A nanobody against an N-acetyltransferase domain-containing protein

The starting design was a nanobody set against the strands and flanking helices of an N-acetyltransferase domain-containing protein from the Microgenomates group. All structures and binding outcomes described here were computed, not measured.

Target sequence: MTSFESFKKQILDLLGELITEVNIKSKQPAKTSKGRKEQEKRFDELMKRADVQIFVAEEENRLLGVADLFILPLIRRGYYQGYLEDLVVTAGMRGKGIGSKLLSAIKTYCKDHNISVMKLNSGVYFPEAHRCYEKHGGVFTEKLFRFDL

Starting nanobody: QVQLQESGGGLVQAGGSLRLSCAASEHNFYIFLMGWFRQAPGKEREFVAAIDWIDGSTYYADSVKGRFTISRDNAKRTQYLQMSSLKPEDTAVYYCAASFSVSDSVSSSEFHYWGQGTQVTVSS

Co-folded model of the target and the binder:
């Protein structure tokens, strides 16, 4: 059995791969991550909440991918919206359907929990990810505006 | 942590039936697979049945095919094992298990959470 602490470490490692890739491809200054100890603190905080769901893909105690879904109560609409913050598959394991399996599980989770809408933003520099989302029924609808504070 | 609560075990005569249930508490990790393992005294824990939480695909050990049926109720986060045509060799402690990883395997190493077990005893 894989210990919970091993999964935490591996999730943070996978998210680090994503951070690195975004920094390289975006070529724009991004707010620097606060470092590993703060990330661990945020992870521990998330594990105490009822509005976060984590999805992992694992083989022989090695995590190959991770996604985290936030569940947002919307005042104006009166329902819950899912927001997919991260979806990453480890380098070397892409193109093998792992991302699609994670996305399918997330859609099933939303369906089972009466979350009829799920949204995400994806950098313009990830066309392969965009194709995956579109293959799963995703539709581009909105612009994302970022304020650095 | 996920908590798994088994119920439905007991004593039954050979040829009889039992229905086991296992409910999972709310948890931050999505459960992709739930299943049952069993362990008779002096033996290794062995796979019995599993059900994929996404598409409902079922898997069975050869020793129980045709006699046991696994099912799920996603809304209740509960799986069920309907056991029929029970034999004395089905006597064991039955453990509920859950995996929060997508996998093509039903080996015990793919399951991350385990219940405390429920005794099933099949008398002659």

Numbering runs sequentially along each chain, not by an antibody scheme. In CDR1, N28 and Y30 made backbone hydrogen bonds with target I54, while F29 lay among hydrophobic side chains. CDR2 touched the helix carrying target A105, and CDR3 covered target F7, K101 and the strand from V56 to E58. Framework N74 hydrogen-bonded to target D112.

1. The first variant combined F29Y and F32E. Binder F29 had rested against target F4, I11, M47, I54 and V56, and binder F32 against target A105. The predicted verdict was a large loss of binding, and the starting design was kept. No reliable pose emerged. Either a hydroxyl or a carboxylate could have been costly to bury in these nonpolar surroundings.

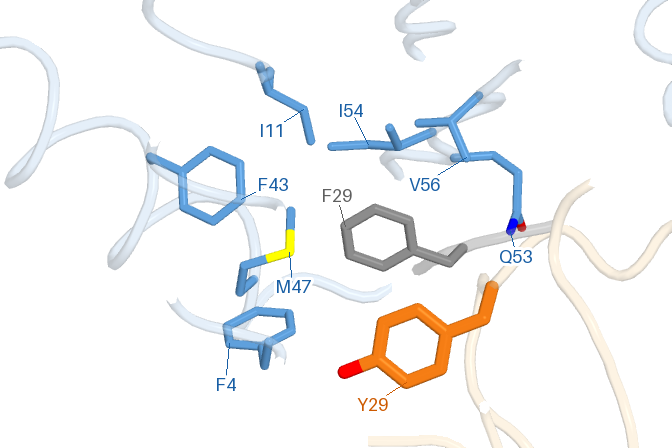
F29Y laid onto the earlier design's pose, with the old side chain gray, the new one orange and target residues including F4, I11 and M47 blue. Here and below, any dashes link polar atoms that lie close in one sampled model; some don't hold up in repeat predictions, and the text doesn't count them.

2. F29G and F100Y altered two binder rings that had shared target V56, with F100 also touching target F7. Swapping them in left a much weaker predicted binder, which could not be placed with confidence. Glycine probably emptied the hydrophobic site around binder position 29, although the added hydroxyl at position 100 may also have mattered.

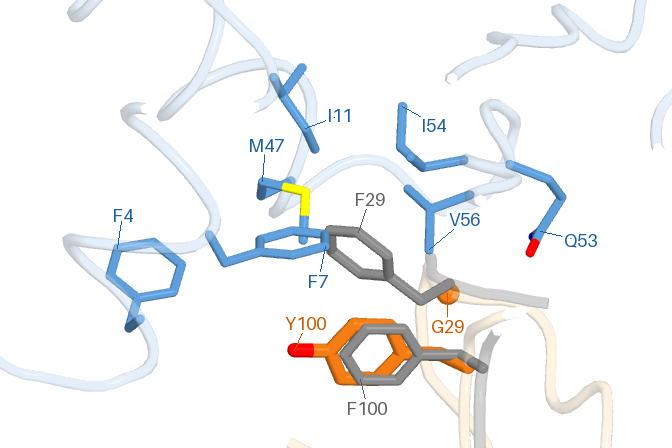
F29G and F100Y with target F4, F7, I11, M47 and V56.

3. F29L and Y30S replaced neighbouring binder aromatics, the first facing the cluster around target I54 and the second lying on target Q53, F55, A105 and Y109. The pair was expected to weaken binding greatly. The pose was uncertain, but shrinking both side chains plausibly removed packing on both faces of the target strand.

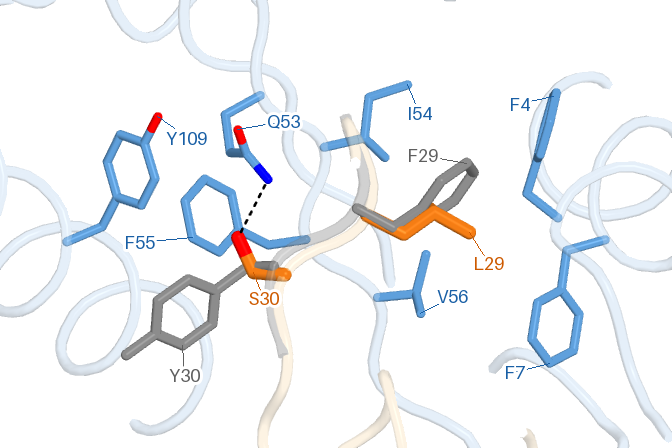
F29L and Y30S with target F4, I54, F55 and Y109.

4. N28R came with H112D. Binder N28 had touched target M47 and hydrogen-bonded to the backbone of R49 and V52, while binder H112 had leaned on target F7. In predicted binding, this variant was impaired, and it had no dependable pose. Arginine may have been too long for the asparagine's hydrogen bonds, and aspartate a poor partner for an aromatic ring.

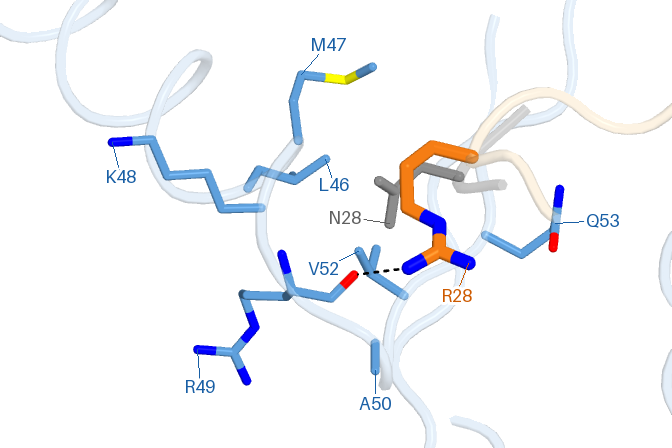
N28R with target M47, R49, V52 and Q53.

5. Y30N and S101G removed the binder ring beside target F55 and Y109 and the binder hydroxyl bonded to the backbone of target E58. In the prediction, they seemed to hurt binding badly. No trustworthy complex was obtained, so lost aromatic packing and a more flexible CDR3 remained only possible causes.

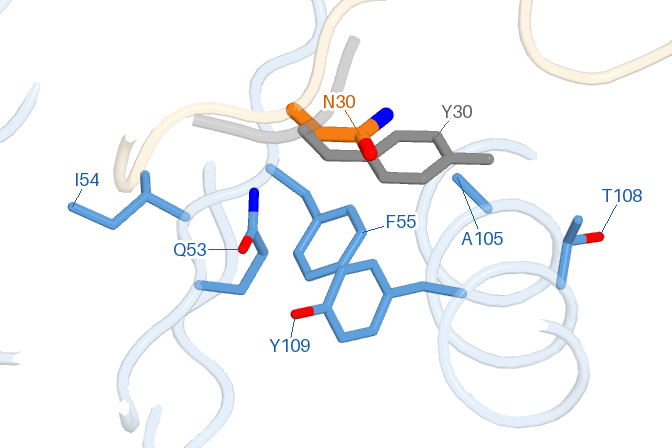
Y30N with target Q53, F55, A105 and Y109.

6. N28E and Y30W enlarged the binder residues that had met the target backbone at R49 and V52 and the target surface around F55 and Y109. The computed verdict was a heavy loss, with no settled pose. Glutamate cannot donate hydrogen bonds as asparagine does, and tryptophan may have been too bulky. The starting design remained the best design so far.

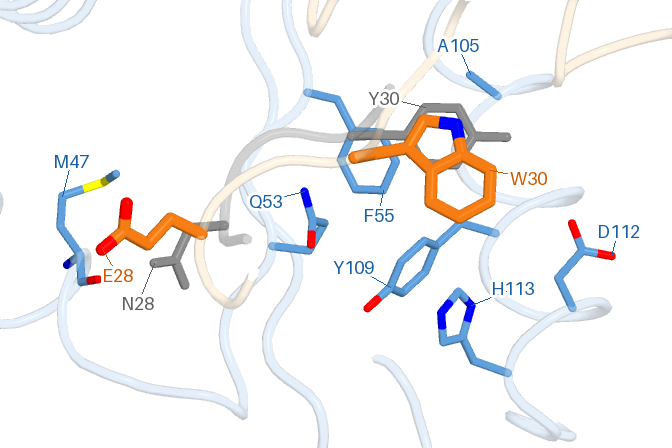
Y30W and N28E with target M47, Q53, F55 and Y109.

7. I54V shortened the binder side chain on target A105, and V102I lengthened the one on target A57 and K101. Together they made a stronger predicted binder and were carried forward. Binder V54 still touched target A105, while binder I102 kept its neighbours and also reached target L102. Binder Q1 and F100 gained contact with target F4. Fuller hydrophobic packing was a likely reason, though neither replacement was tested alone.

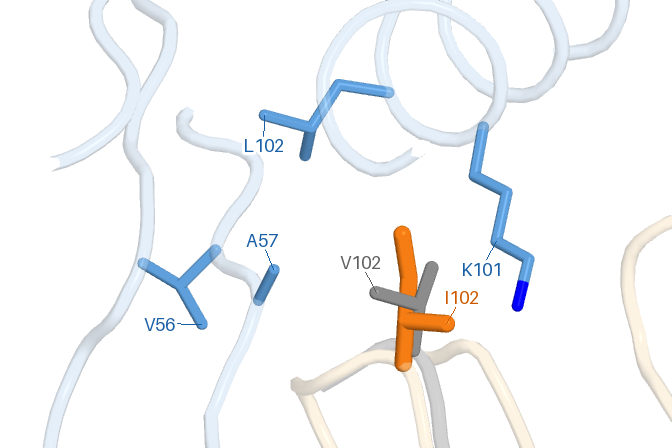
V102I with target V56, A57, K101 and L102.

8. E26D was paired with S101P. Binder E26 had made no consistent contact, whereas binder S101 had touched target A57 and hydrogen-bonded to E58. The pair was expected to weaken binding and was dropped. Proline lay against target F7, V56, A57 and E58, but binder F29 lost target V56, and binder Q1 and F100 lost target F4. The rigid ring may have gained its contacts at the expense of packing nearby.

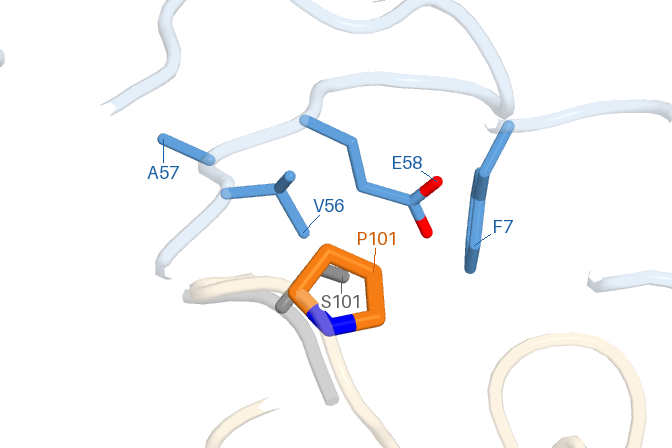
S101P with target F7, V56, A57 and E58.

9. F32W and Y113F changed a binder ring that had touched target F55 and A105 and another on target F4. Predicted binding was improved, and this became the best design so far. Binder W32 hydrogen-bonded to the backbone of target V56 and lay against V56, K101, L102 and A105, while binder F113 stayed on target F4. Binder F100 and I102 also gained backbone hydrogen bonds with target E58. The indole, offering both a broad surface and a donor, suggested an explanation, but its share was not isolated.

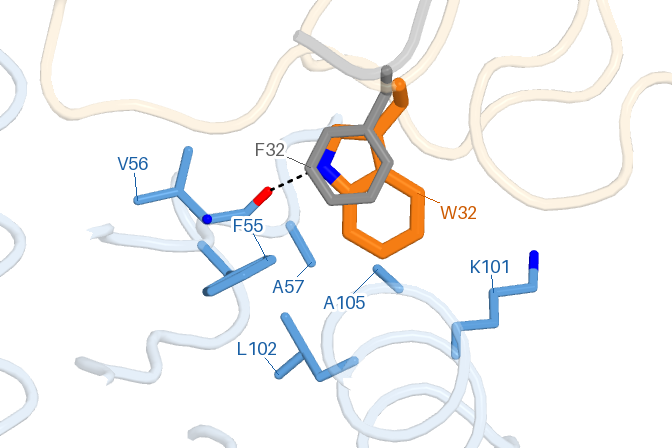
F32W with target V56, K101, L102 and A105.

10. V54Q and S101R introduced longer polar side chains. Binder V54 had sat on target S104 and A105, and binder S101 by now only grazed target E58. The replacements appeared to hurt modelled binding severely. Glutamine kept that packing and arginine formed a salt bridge with target E58, yet backbone hydrogen bonds vanished between binder position 54 and target T108 and between binder F100 and target E58. Binder W32 also lost its packing against target V56. The charge pair apparently could not compensate for a poorer fit.

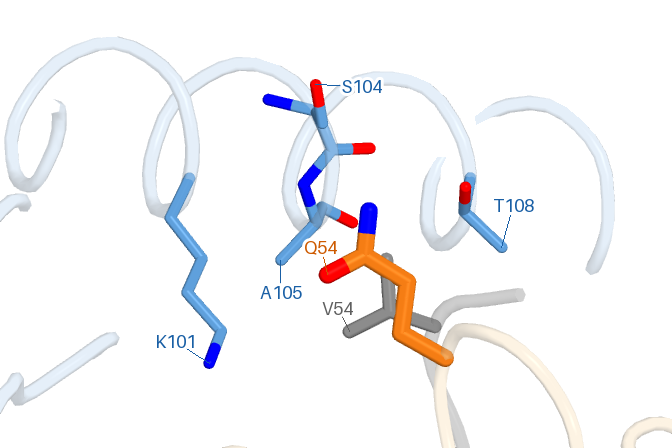
V54Q with target K101, S104, A105 and T108.

11. N28T was combined with F100G. Binder N28 had bonded to the backbone of target R49 and V52, and binder F100 had covered target F4, F7 and V56. The verdict was a large predicted loss. Threonine bonded to the backbone of target M47 instead, and glycine merely brushed target F7 and V56, without the backbone bond to E58. Both the altered bonding and the missing ring could have contributed.

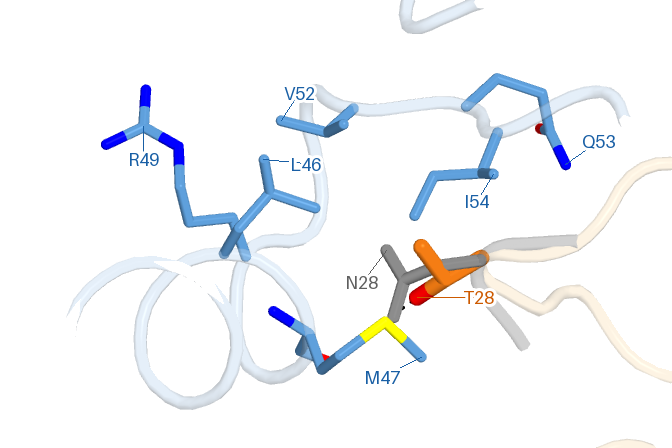
N28T with target M47, R49, V52 and I54.

12. F29R and Y30I replaced the binder ring among target F4, F7, I11, M47, I54 and V56 and its neighbour on target F55, A105 and Y109. The exchange left a far weaker predicted binder with no credible pose. A charge presumably suited the hydrophobic cluster badly, and branched isoleucine may have been a poor substitute for a flat ring.

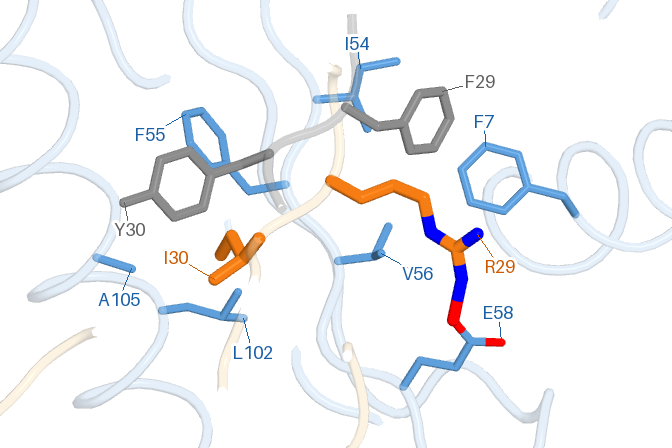
F29R and Y30I with target F7, I54, F55, V56 and A105.

13. N28G removed the binder amide that had reached the backbone of target R49 and V52, while S101R replaced the serine at the edge of target E58. These replacements were expected to weaken binding sharply. The nanobody could not be positioned reliably. Glycine may have loosened CDR1, although the arginine had also appeared in an earlier unfavorable variant.

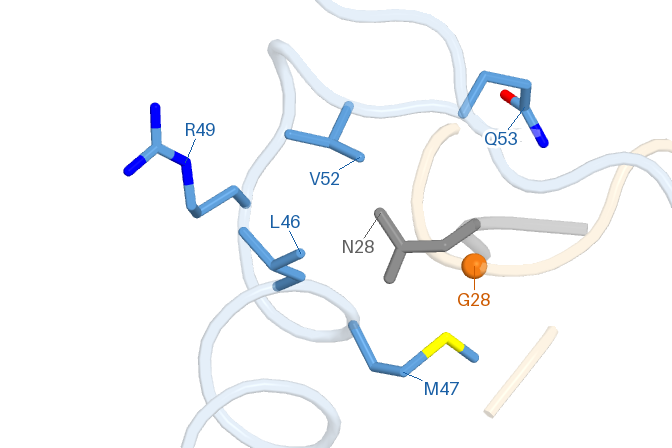
N28G with target L46, M47, R49, V52 and Q53.

14. N28G was next paired with I102V, removing the same amide and restoring valine where binder I102 had touched target A57 and bonded through its backbone to E58 and K101. Computed binding was greatly impaired, again without a dependable pose. Since the starting design had accommodated valine, the lost asparagine was the likelier cause, though this was an inference.

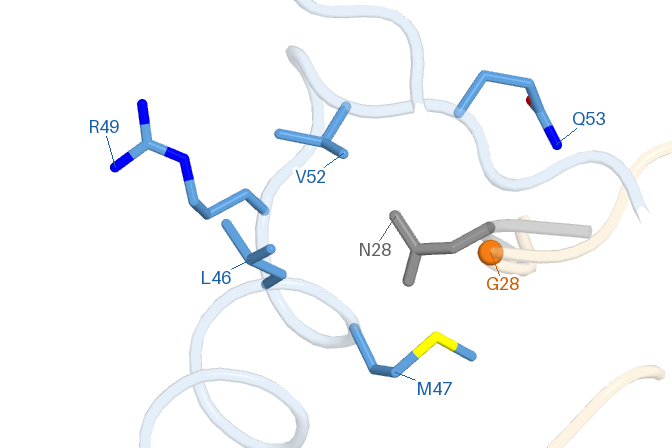
N28G beside target M47, R49 and V52.

15. F29I and Y30L put aliphatic side chains where the binder's rings had met the cluster around target I54 and the surface formed by target F55, A105 and Y109. They seemed very damaging to predicted binding, and no convincing placement was found. Hydrophobicity alone was apparently insufficient, with ring size or flatness probably needed at one or both positions.

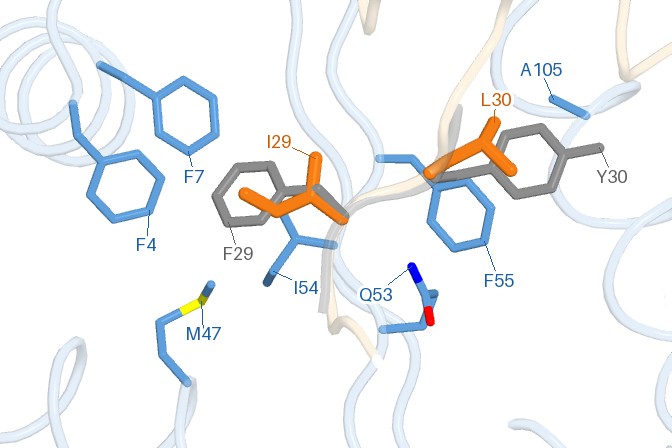
F29I and Y30L with target F4, F7, M47, I54 and F55.

16. N28S and W32K changed two binder residues bonded to target backbone, the first at R49 and V52 and the second at V56. The computed verdict was a large loss. The pose shifted, serine bonded to the backbone of target L46 and R49, and lysine found no lasting contact. Binder F29 also lost target V56, and binder Y30 lost target A105. The shorter serine and the absent indole may together have unseated CDR1.

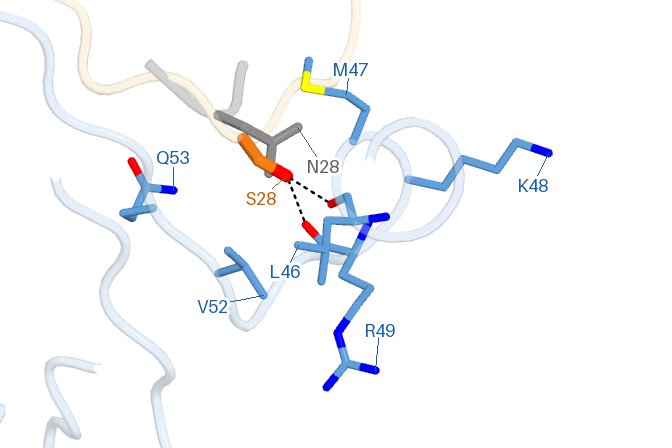
N28S with target L46, M47, R49 and V52.

17. F29L was tried with H112N. Binder F29 had filled the target's hydrophobic cluster, and binder H112 had by this stage hydrogen-bonded to target E58. Swapping these in gave a much weaker predicted binder. Leucine retained target F4, M47 and I54 but missed F7, I11 and V56, while asparagine only skimmed target M1 and F7. Binder F100 and F113 both lost target F4. An underfilled site and the lost bond to target E58 were both plausible causes.

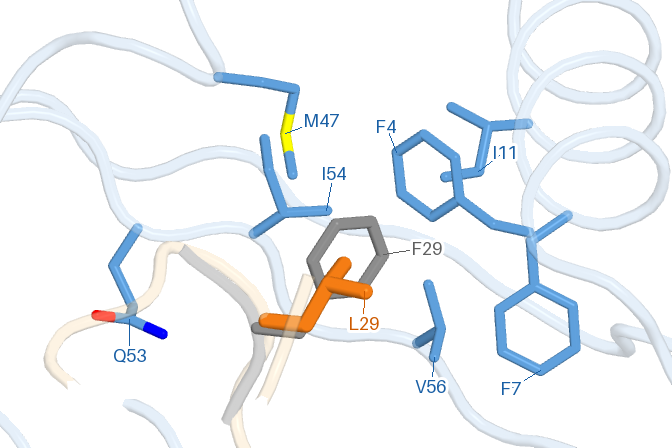
F29L with target F4, F7, I11, M47, I54 and V56.

18. Y30F came with S108P. Binder Y30 had lain on target F55, A105 and Y109, whereas binder S108 had no persistent contact. The pair was expected to improve binding and was kept. Binder F30 preserved the packing and the backbone bond with target I54, and proline made no regular contact. Binder S101 gained a bond to the backbone of target E58, while binder N28 lost one to target Q53. The contacts did not clearly explain the gain, which might have reflected easier burial of the ring or a stiffer CDR3.

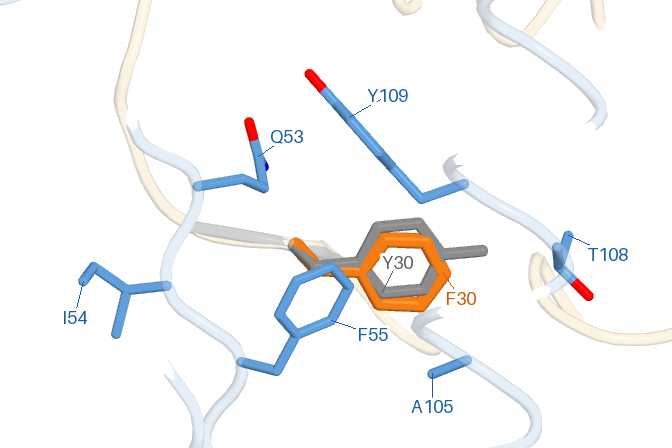
Y30F with target I54, F55, A105 and Y109.

This last variant was the best overall, carrying Y30F, F32W, I54V, V102I, S108P and Y113F. Its predicted binding was far better than that of the starting design, and its interface was modelled with moderate confidence.

Final nanobody: QVQLQESGGGLVQAGGSLRLSCAASEHNFFIWLMGWFRQAPGKEREFVAAIDWVDGSTYYADSVKGRFTISRDNAKRTQYLQMSSLKPEDTAVYYCAASFSISDSVSPSEFHFWGQGTQVTVSS

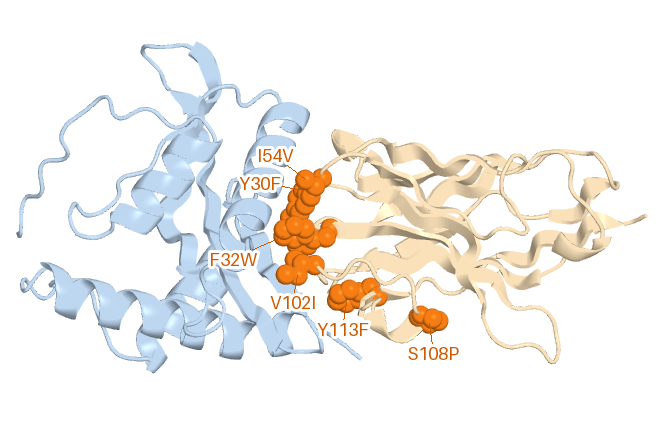
The whole final complex, with the target pale blue, the binder pale orange and the side chains that differ from the start as orange spheres.

Against this target, the predictions favored a binder that hydrogen-bonded along the backbone from target I54 to E58 and packed aromatic rings on either side. CDR1 carried much of the interface. The preferred binder residues were asparagine at 28 for the backbone of target R49 and V52, phenylalanine at 29 for the hydrophobic cluster, phenylalanine or tyrosine at 30 for target F55 and Y109, and tryptophan at 32 between target V56 and the adjacent helix. Elsewhere in the binder, they favored phenylalanine at 100 over target F4 and F7, compact hydrophobic residues at 54 and 102, serine at 101 and histidine at 112.

The predictions disfavored variants that replaced binder N28 or F29, removed the ring at 30 or 100, put a charge at 32, or gained a local contact while disturbing neighbouring packing and backbone bonds. Because every replacement came in a pair, these preferences for individual positions remained inferences.